# Editing a minibinder against a Pseudogymnoascus deaminase domain protein

The starting design was a helical minibinder of 76 residues, set against a CMP/dCMP-type deaminase domain-containing protein from Pseudogymnoascus. All structures and binding outcomes described here were computed rather than measured.

Target sequence: MSTTAIPLHPPTALPASAAAHSLAPSALSSLSFLASSARSAAYAPYSRFRVGAAVLLSDGTEVSGANIENASYPVGTCAERVALGSAIMSLLDHGQNKRAKVEVGEVEREERAGVAEFKGGWKKGTFRALAVTSDAVGVISPCGMCRQFIKEFCDASMPVYMFDKVGNFHVLTVEQLLPLSFTMDSMPDLVATAKAREKAA

Starting design: DRLLRLLRSMSPEERRGAIRFLRHFLEDQDVPVPEGMSKEELVELAEEHPRFRMVEILGEDEFYDVLIRQARYFMR

The two are predicted to dock like this:
């Protein structure tokens, strides 16, 4: 059965799982508790279903988030996007409210190359792990929009941990969560086809 | 009793944060926590909970790291 291909690990497997992803077991355990605690911050008056998430940064900081519902459900924001979005904003603001400090001078060169790149933001390896938990008895996983959002900023190898209420978990990397995702790298056939048509002409 | 020992090693402010963490943890796990429950009873309930076992299997320094991070989160 295809659903049994993803093992459900007991809580006692967490240290070995952390080691497999080069994470301190205590960092992953802390992240798990933070994701669970974050559920209390959810704004979920319509479904009453709370989701909490937390992201671990390479410097050891943890940033949490919870779902923010809207009466028009498509407008709502998932816990994963709140947590990761908050972490991204913190990095761009250099961790200081009202005293944001952005390195401006280097951006102009990347714009001529077609893709702007900000200095002082995040880089490969900045996000080390993401944890998600919810009010559900079982494990829930990120929705498709959240998977695409996570893939934009997080390394393909970054583990995403999905915990149930008693600490059992699935763990998948970003790449495993969103295989064959929409990226410029996922469009090689279009580039190859365009080149082939040019040659034939 | 490892948890109680570690709690006693914390500053008073950190210990208050750790106690808030334990109460929040139990409440989030739908375990009733009456207002008059002693710290010792709270610790015992937390240590018996299956989700807390992911921390109990760690070495003492790692266990402390988890607790102090949670305590500091709940101090703010």
């Amino acid at each position: 059965m295809s659903t049994t291909a993803i093992p459900l690990h007991p809580p006692t497997a967490l240290p070995a799982s952390a080691a497999a992803h080069s994470l301190a077991p205590s960092a992953l355990s802390s992240l798990s508790f933070l994701a669970s605690s974050a559920r209390s911050a959810a704004y979920a008056p319509y479904s009453r279903f709370r989701v909490g998430a937390a992201v671990l940064l390479s410097d050891g900081t943890e940033v949490s988030g919870a779902n923010i519902e809207n009466a028009s459900y498509p407008v709502g924001t998932c816990a994963e996007r709140v947590a990761l979005g908050s972490a991204i904003m913190s990095l761009l603001d250099h961790g200081q409210n009202k005293r944001a400090k952005v390195e401006v001078g280097e951006v102009e060169r990347e714009e001529r190359a077609g893709v702007a790149e900000f200095k002082g933001g995040w880089k490969k390896g900045t996000f080390r792990a993401l944890a998600v938990t919810s009010d559900a008895v079982g494990v829930i996983s990120p929705c498709g929009m959240c998977r695409q959002f996570i893939k934009e900023f997080c390394d393909a190898s970054m583990p995403v941990y999905m915990f149930d209420k008693v600490g059992n978990f699935h763990v998948l990397t970003v790449e495993q969560l969103l295989p064959l995702s929409f990226t410029m790298d996922s469009m090689p056939d279009l580039v190859a086809t365009a080149k082939a048509r040019e040659k034939a002409a | 009793d490892r948890l109680l020992r570690l709690l006693r090693s914390m500053s008073p402010e950190e210990r208050r944060g750790a106690i808030r963490f334990l109460r929040h943890f139990l409440e989030d796990q739908d375990v009733p926590v009456p207002e008059g429950m002693s710290k010792e009873e709270l610790v015992e309930l937390a240590e018996e909970h299956p989700r807390f076992r992911m921390v109990e299997i760690l070495g003492e320094d790692e266990f402390y790291d988890v607790l102090i991070r949670q305590a500091r989160y709940f101090m703010r």

Helices 2, 4 and 5 of the binder met around target F33, surrounding its ring with F21, F25, F52, M54, V55, V66 and Q70. Binder M54 and I57 reached the target's N-terminal stretch from P11 to P15. Farther out, binder D28, D30 and R69 formed salt bridges with target R39, K165 and E62, respectively. Each trial edited the parent, meaning the best design up to that point.

Trial 1. L58->K, in helix 4, gave a poorer predicted binder and was dropped. The leucine had grazed target P15, P25, S26 and S29, whereas the lysine made no lasting contact. A charged group is costly to remove from water, and this patch of prolines and serines probably offered little in return.

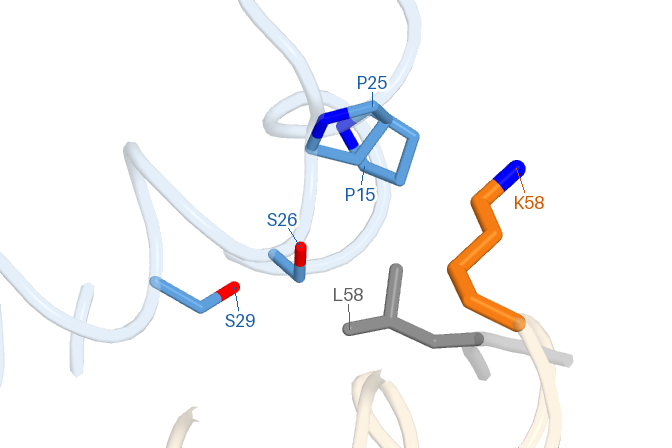
Binder edit L58->K, with the old side chain in gray, the new one in orange, and target P15, P25, S26 and S29 in blue. Dashes in these pictures mark polar contacts in a single prediction; the description keeps to bonds found in a majority of the models.

Trial 2. R69->Y, in helix 5, was strongly disfavored by the calculation, and the parent stood. The arginine had formed a salt bridge with target E62 and a hydrogen bond to the backbone of target G60. The tyrosine variant could not be placed reliably, so its contacts are unknown. Losing a long, positive side chain beside an acidic residue is a plausible cause.

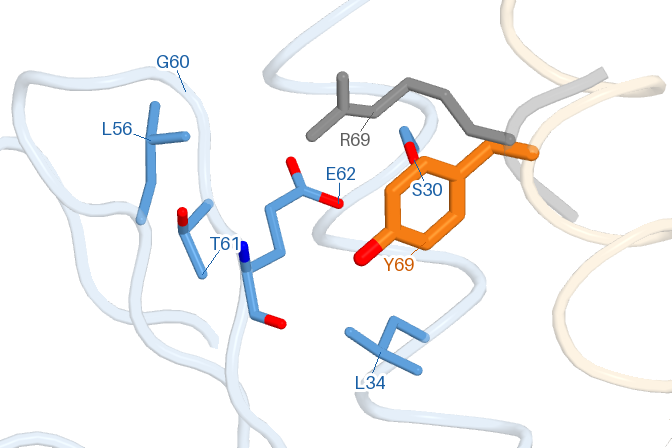
Binder edit R69->Y, shown with target S30, L34, G60 and E62.

Trial 3. E62->L, in the binder's helix 5, was predicted to be harmless but no improvement, so it was not kept. Both side chains rested against target S26, suggesting that this contact did not need a charge. Elsewhere, gains such as a salt bridge from binder D28 to target R50 came with the loss of binder V55's contact with target F33.

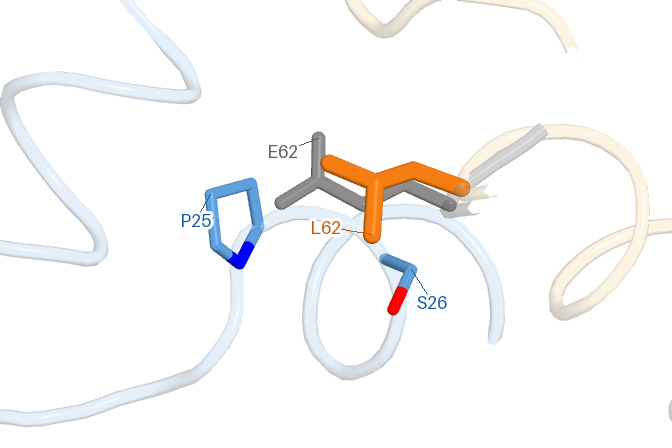
Binder edit E62->L beside target P25 and S26.

Trial 4. With R51->D, in helix 4, predicted binding was weaker, and the edit was set aside. The arginine had hydrogen-bonded to target S32 and the backbone of D164 while lying against V166. The aspartate touched only target F33. It was probably too short to reach the old partners, and its charge may have been unwelcome near target D164.

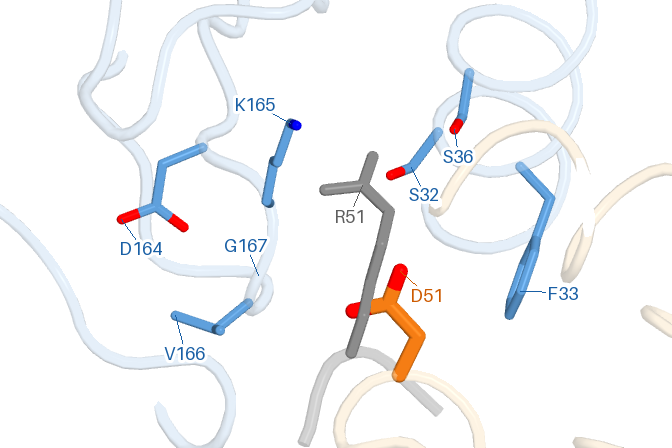
Binder edit R51->D, shown with target S32, F33, D164 and V166.

Trial 5. L58->T was predicted to be harmful, so the leucine stayed. Threonine still brushed target P25 and S26 but no longer reached P15 or S29. Together with the lysine result, this suggests that a sizeable nonpolar side chain was useful here, despite its light contacts.

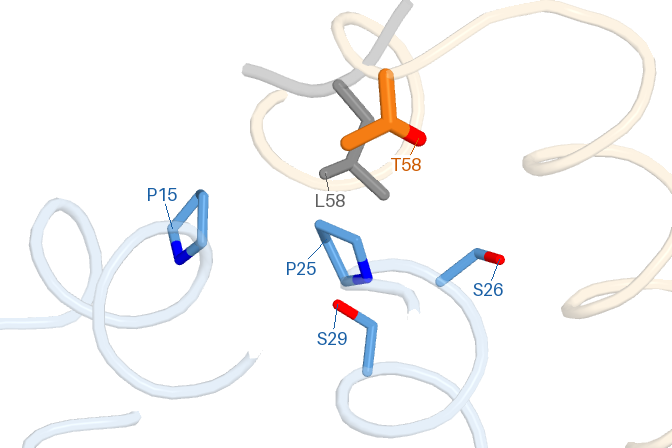
Binder edit L58->T near target P15, P25, S26 and S29.

Trial 6. M54->I, in helix 4, gave a better predicted binder, which became the parent. Methionine had touched target P11, L14, S32 and F33, while isoleucine kept only F33. Binder I57 gained target P11 and binder V66 gained target S29, although binder V55 lost F33. The compact, less flexible side chain may have let its neighbors settle more favorably.

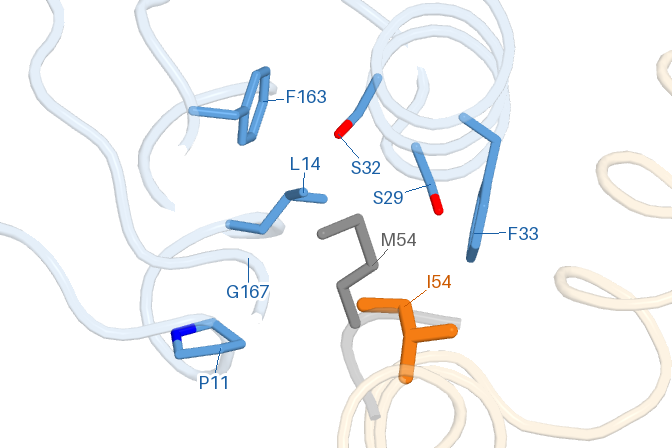
Binder edit M54->I among target P11, L14, S32 and F33.

Trial 7. The calculation disfavored D28->E, in helix 2, leaving the parent unchanged. Either acid formed a salt bridge with target R39. However, binder I54 lost target F33 as V55 regained it, and binder I57 lost target P11 and T12. Accommodating the longer side chain may have shifted the binder at the expense of helix 4.

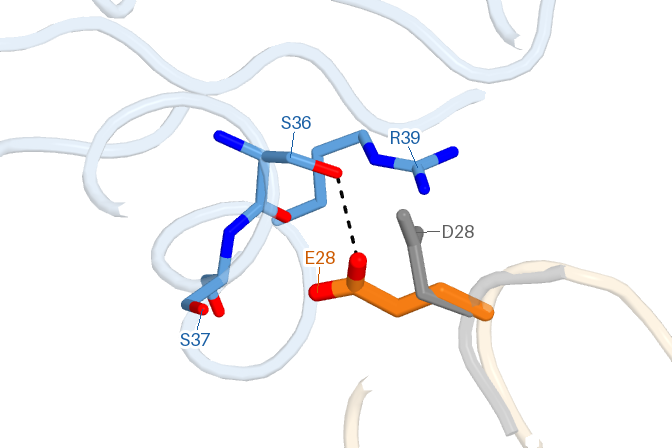
Binder edit D28->E beside target S36, S37 and R39.

Trial 8. R51->Y was predicted to be helpful and joined M54->I in the parent. Tyrosine preserved the hydrogen bond to target S32 and the contacts with F33, V166 and G167, and it lay against K165 instead of bonding to its backbone. Binder I54 also gained target L14 and binder E62 gained target P25, while binder D28 lost its salt bridge to target R39. Unlike aspartate, tyrosine apparently had enough reach, and its rigid ring may have fitted this loop better than arginine did.

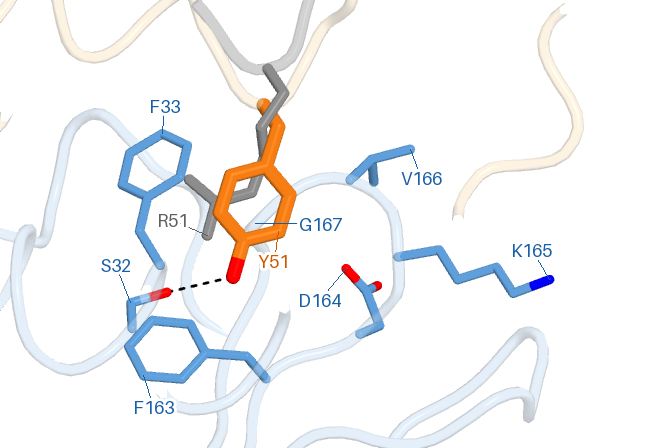
Binder edit R51->Y, shown with target S32, F33, K165, V166 and G167.

Trial 9. After V55->L, in helix 4, predicted binding was much weaker, so valine was retained. In this parent the valine had no persistent target contact. Leucine reached target F33, but binder H24 lost contacts with target S37 and S40, and binder P50 lost target V166. Extra bulk near the center may have pried other parts of the interface away.

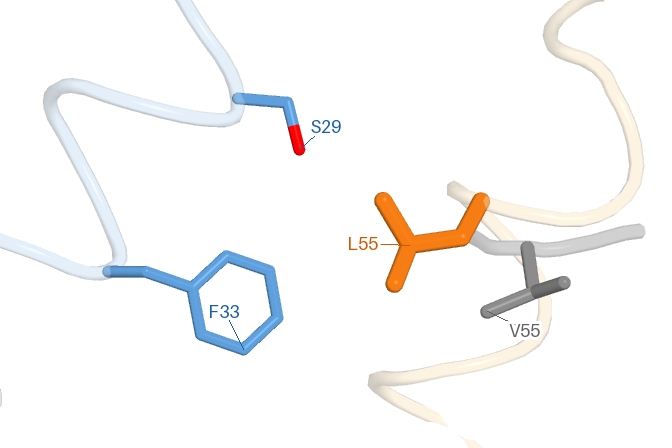
Binder edit V55->L near target S29 and F33.

Trial 10. E56->D, also in helix 4, produced a far poorer predicted binder and was discarded. Neither residue steadily touched the target, so direct contacts do not explain the result. Aspartate is less favorable in helices than glutamate and may have unsettled this one, which would fit binder I54 losing target L14.

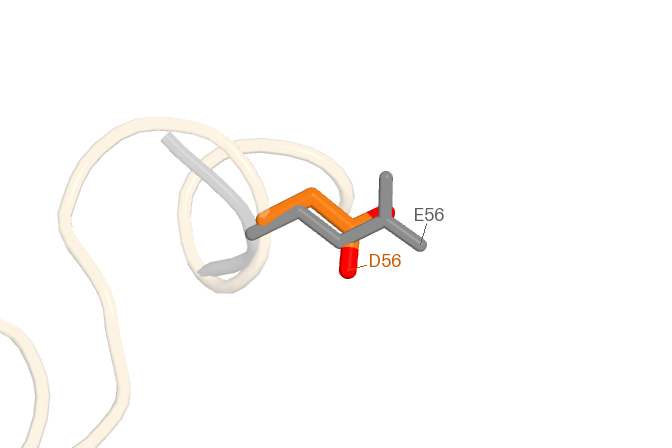
Binder edit E56->D, with no target residue close enough to be drawn.

Trial 11. H49->N, in the loop before helix 4, was disfavored by the calculation and not carried forward. Histidine had lightly touched target K165, and asparagine held no regular contact. Elsewhere, binder R53 replaced I57 against target P11, and binder E62 lost target P25 and its hydrogen bond to the S26 backbone. The loop residue may have helped position the helices that follow it.

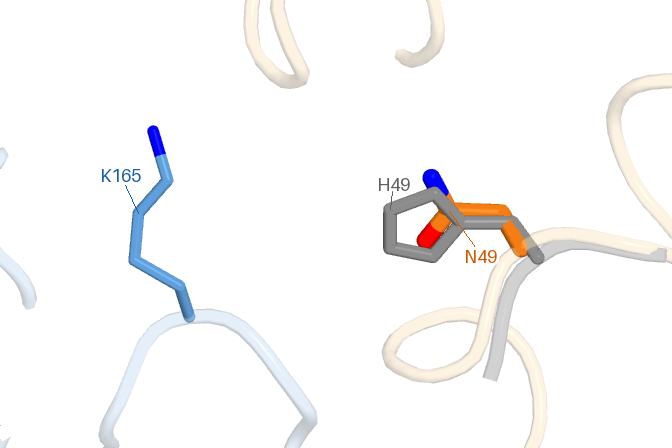
Binder edit H49->N beside target K165.

Trial 12. The H49->Y variant was expected to be a much weaker binder, and histidine remained. Tyrosine turned the glancing contact with target K165 into a hydrogen bond to its backbone, but binder I54 lost target F33. Binder E62 also lost the same contacts as with asparagine. Since both a smaller and a larger residue fared worse, histidine's particular fit probably mattered more than an added bond.

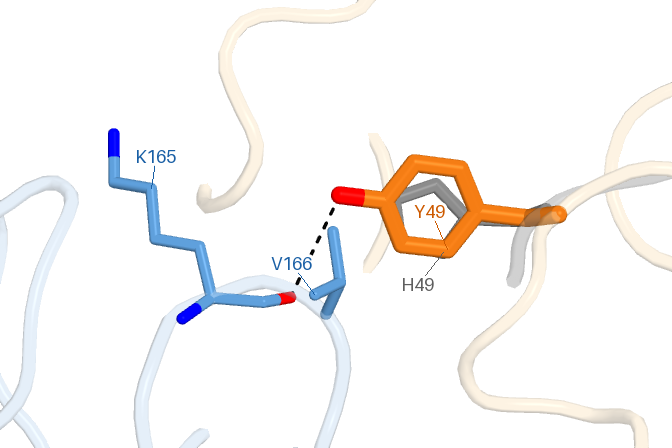
Binder edit H49->Y beside target K165 and V166.

Trial 13. With Y73->H, in helix 5, predicted binding was stronger, and this design became the parent. Histidine stayed against target L34, as tyrosine had, and added a hydrogen bond to target E62, although binder F74 lost target S37. The smaller ring seems to have placed a donor near the acid while preserving the nonpolar contact.

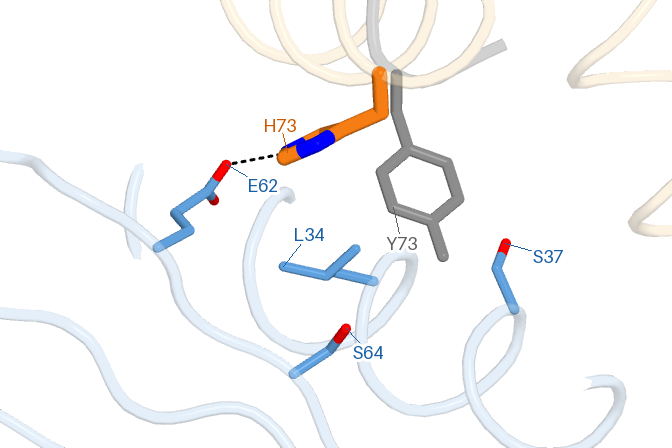
Binder edit Y73->H, shown with target L34, S37, E62 and S64.

Trial 14. V55->L, repeated on the new parent, was predicted to be very harmful and was dropped. Leucine again touched target F33 where valine had made no stable contact. This time binder F52 lost F33, binder F25 lost target S36, and binder H24 lost its bond to the backbone of target S37. A similar result in two parents supports crowding as the cause.

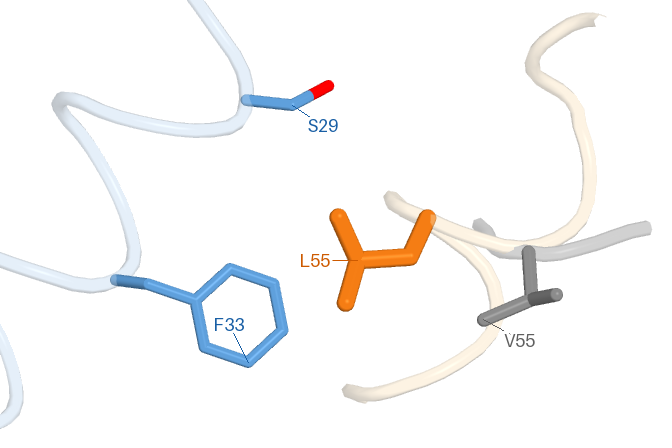
Binder edit V55->L, shown with target S29 and F33.

Trial 15. I54->A gave a far poorer predicted binder, so isoleucine was kept. Isoleucine had spanned target L14 and F33, whereas alanine touched only P11, and binder I57 lost its own contact with that proline. A methyl group was probably too small for this space. Given that methionine also trailed isoleucine, the site appeared to suit compact, branched bulk.

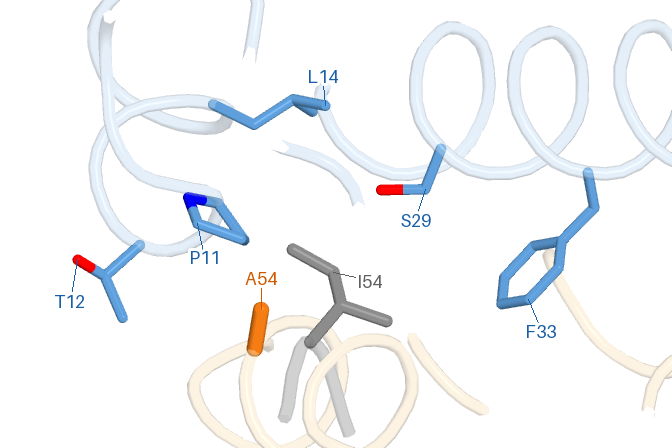
Binder edit I54->A among target P11, L14 and F33.

The best design overall carried R51->Y/M54->I/Y73->H. It was expected to be a much stronger binder than the starting design, and its interface was predicted with confidence.

Final design: DRLLRLLRSMSPEERRGAIRFLRHFLEDQDVPVPEGMSKEELVELAEEHPYFRIVEILGEDEFYDVLIRQARHFMR

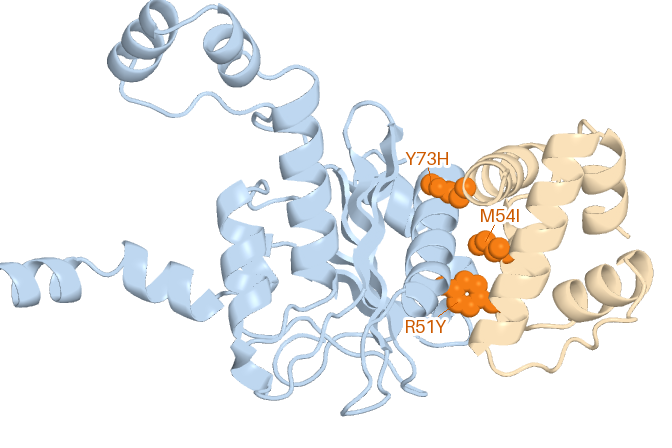
The whole final complex, with the target in pale blue, the binder in pale orange, and the side chains from R51->Y/M54->I/Y73->H as orange spheres.

For this target, the predictions favored a largely nonpolar cradle around F33, built from binder F21, F25, Y51, F52, I54, F63 and V66, with Q70 also hydrogen-bonding to target S30. They preferred a branched hydrophobic residue at binder position 54, a tyrosine at 51 to span target S32 and the K165 to G167 loop, and a histidine at 73 to meet target L34 and E62. Around this core, binder D28, L58 and R69 did better than their replacements, while position 62 accepted either glutamate or leucine.

The predictions argued against enlarging binder V55, trimming position 54 to alanine, placing a short acid at 51, or making 58 polar. They also favored leaving binder H49 and E56 alone, even though these had little or no contact with the target.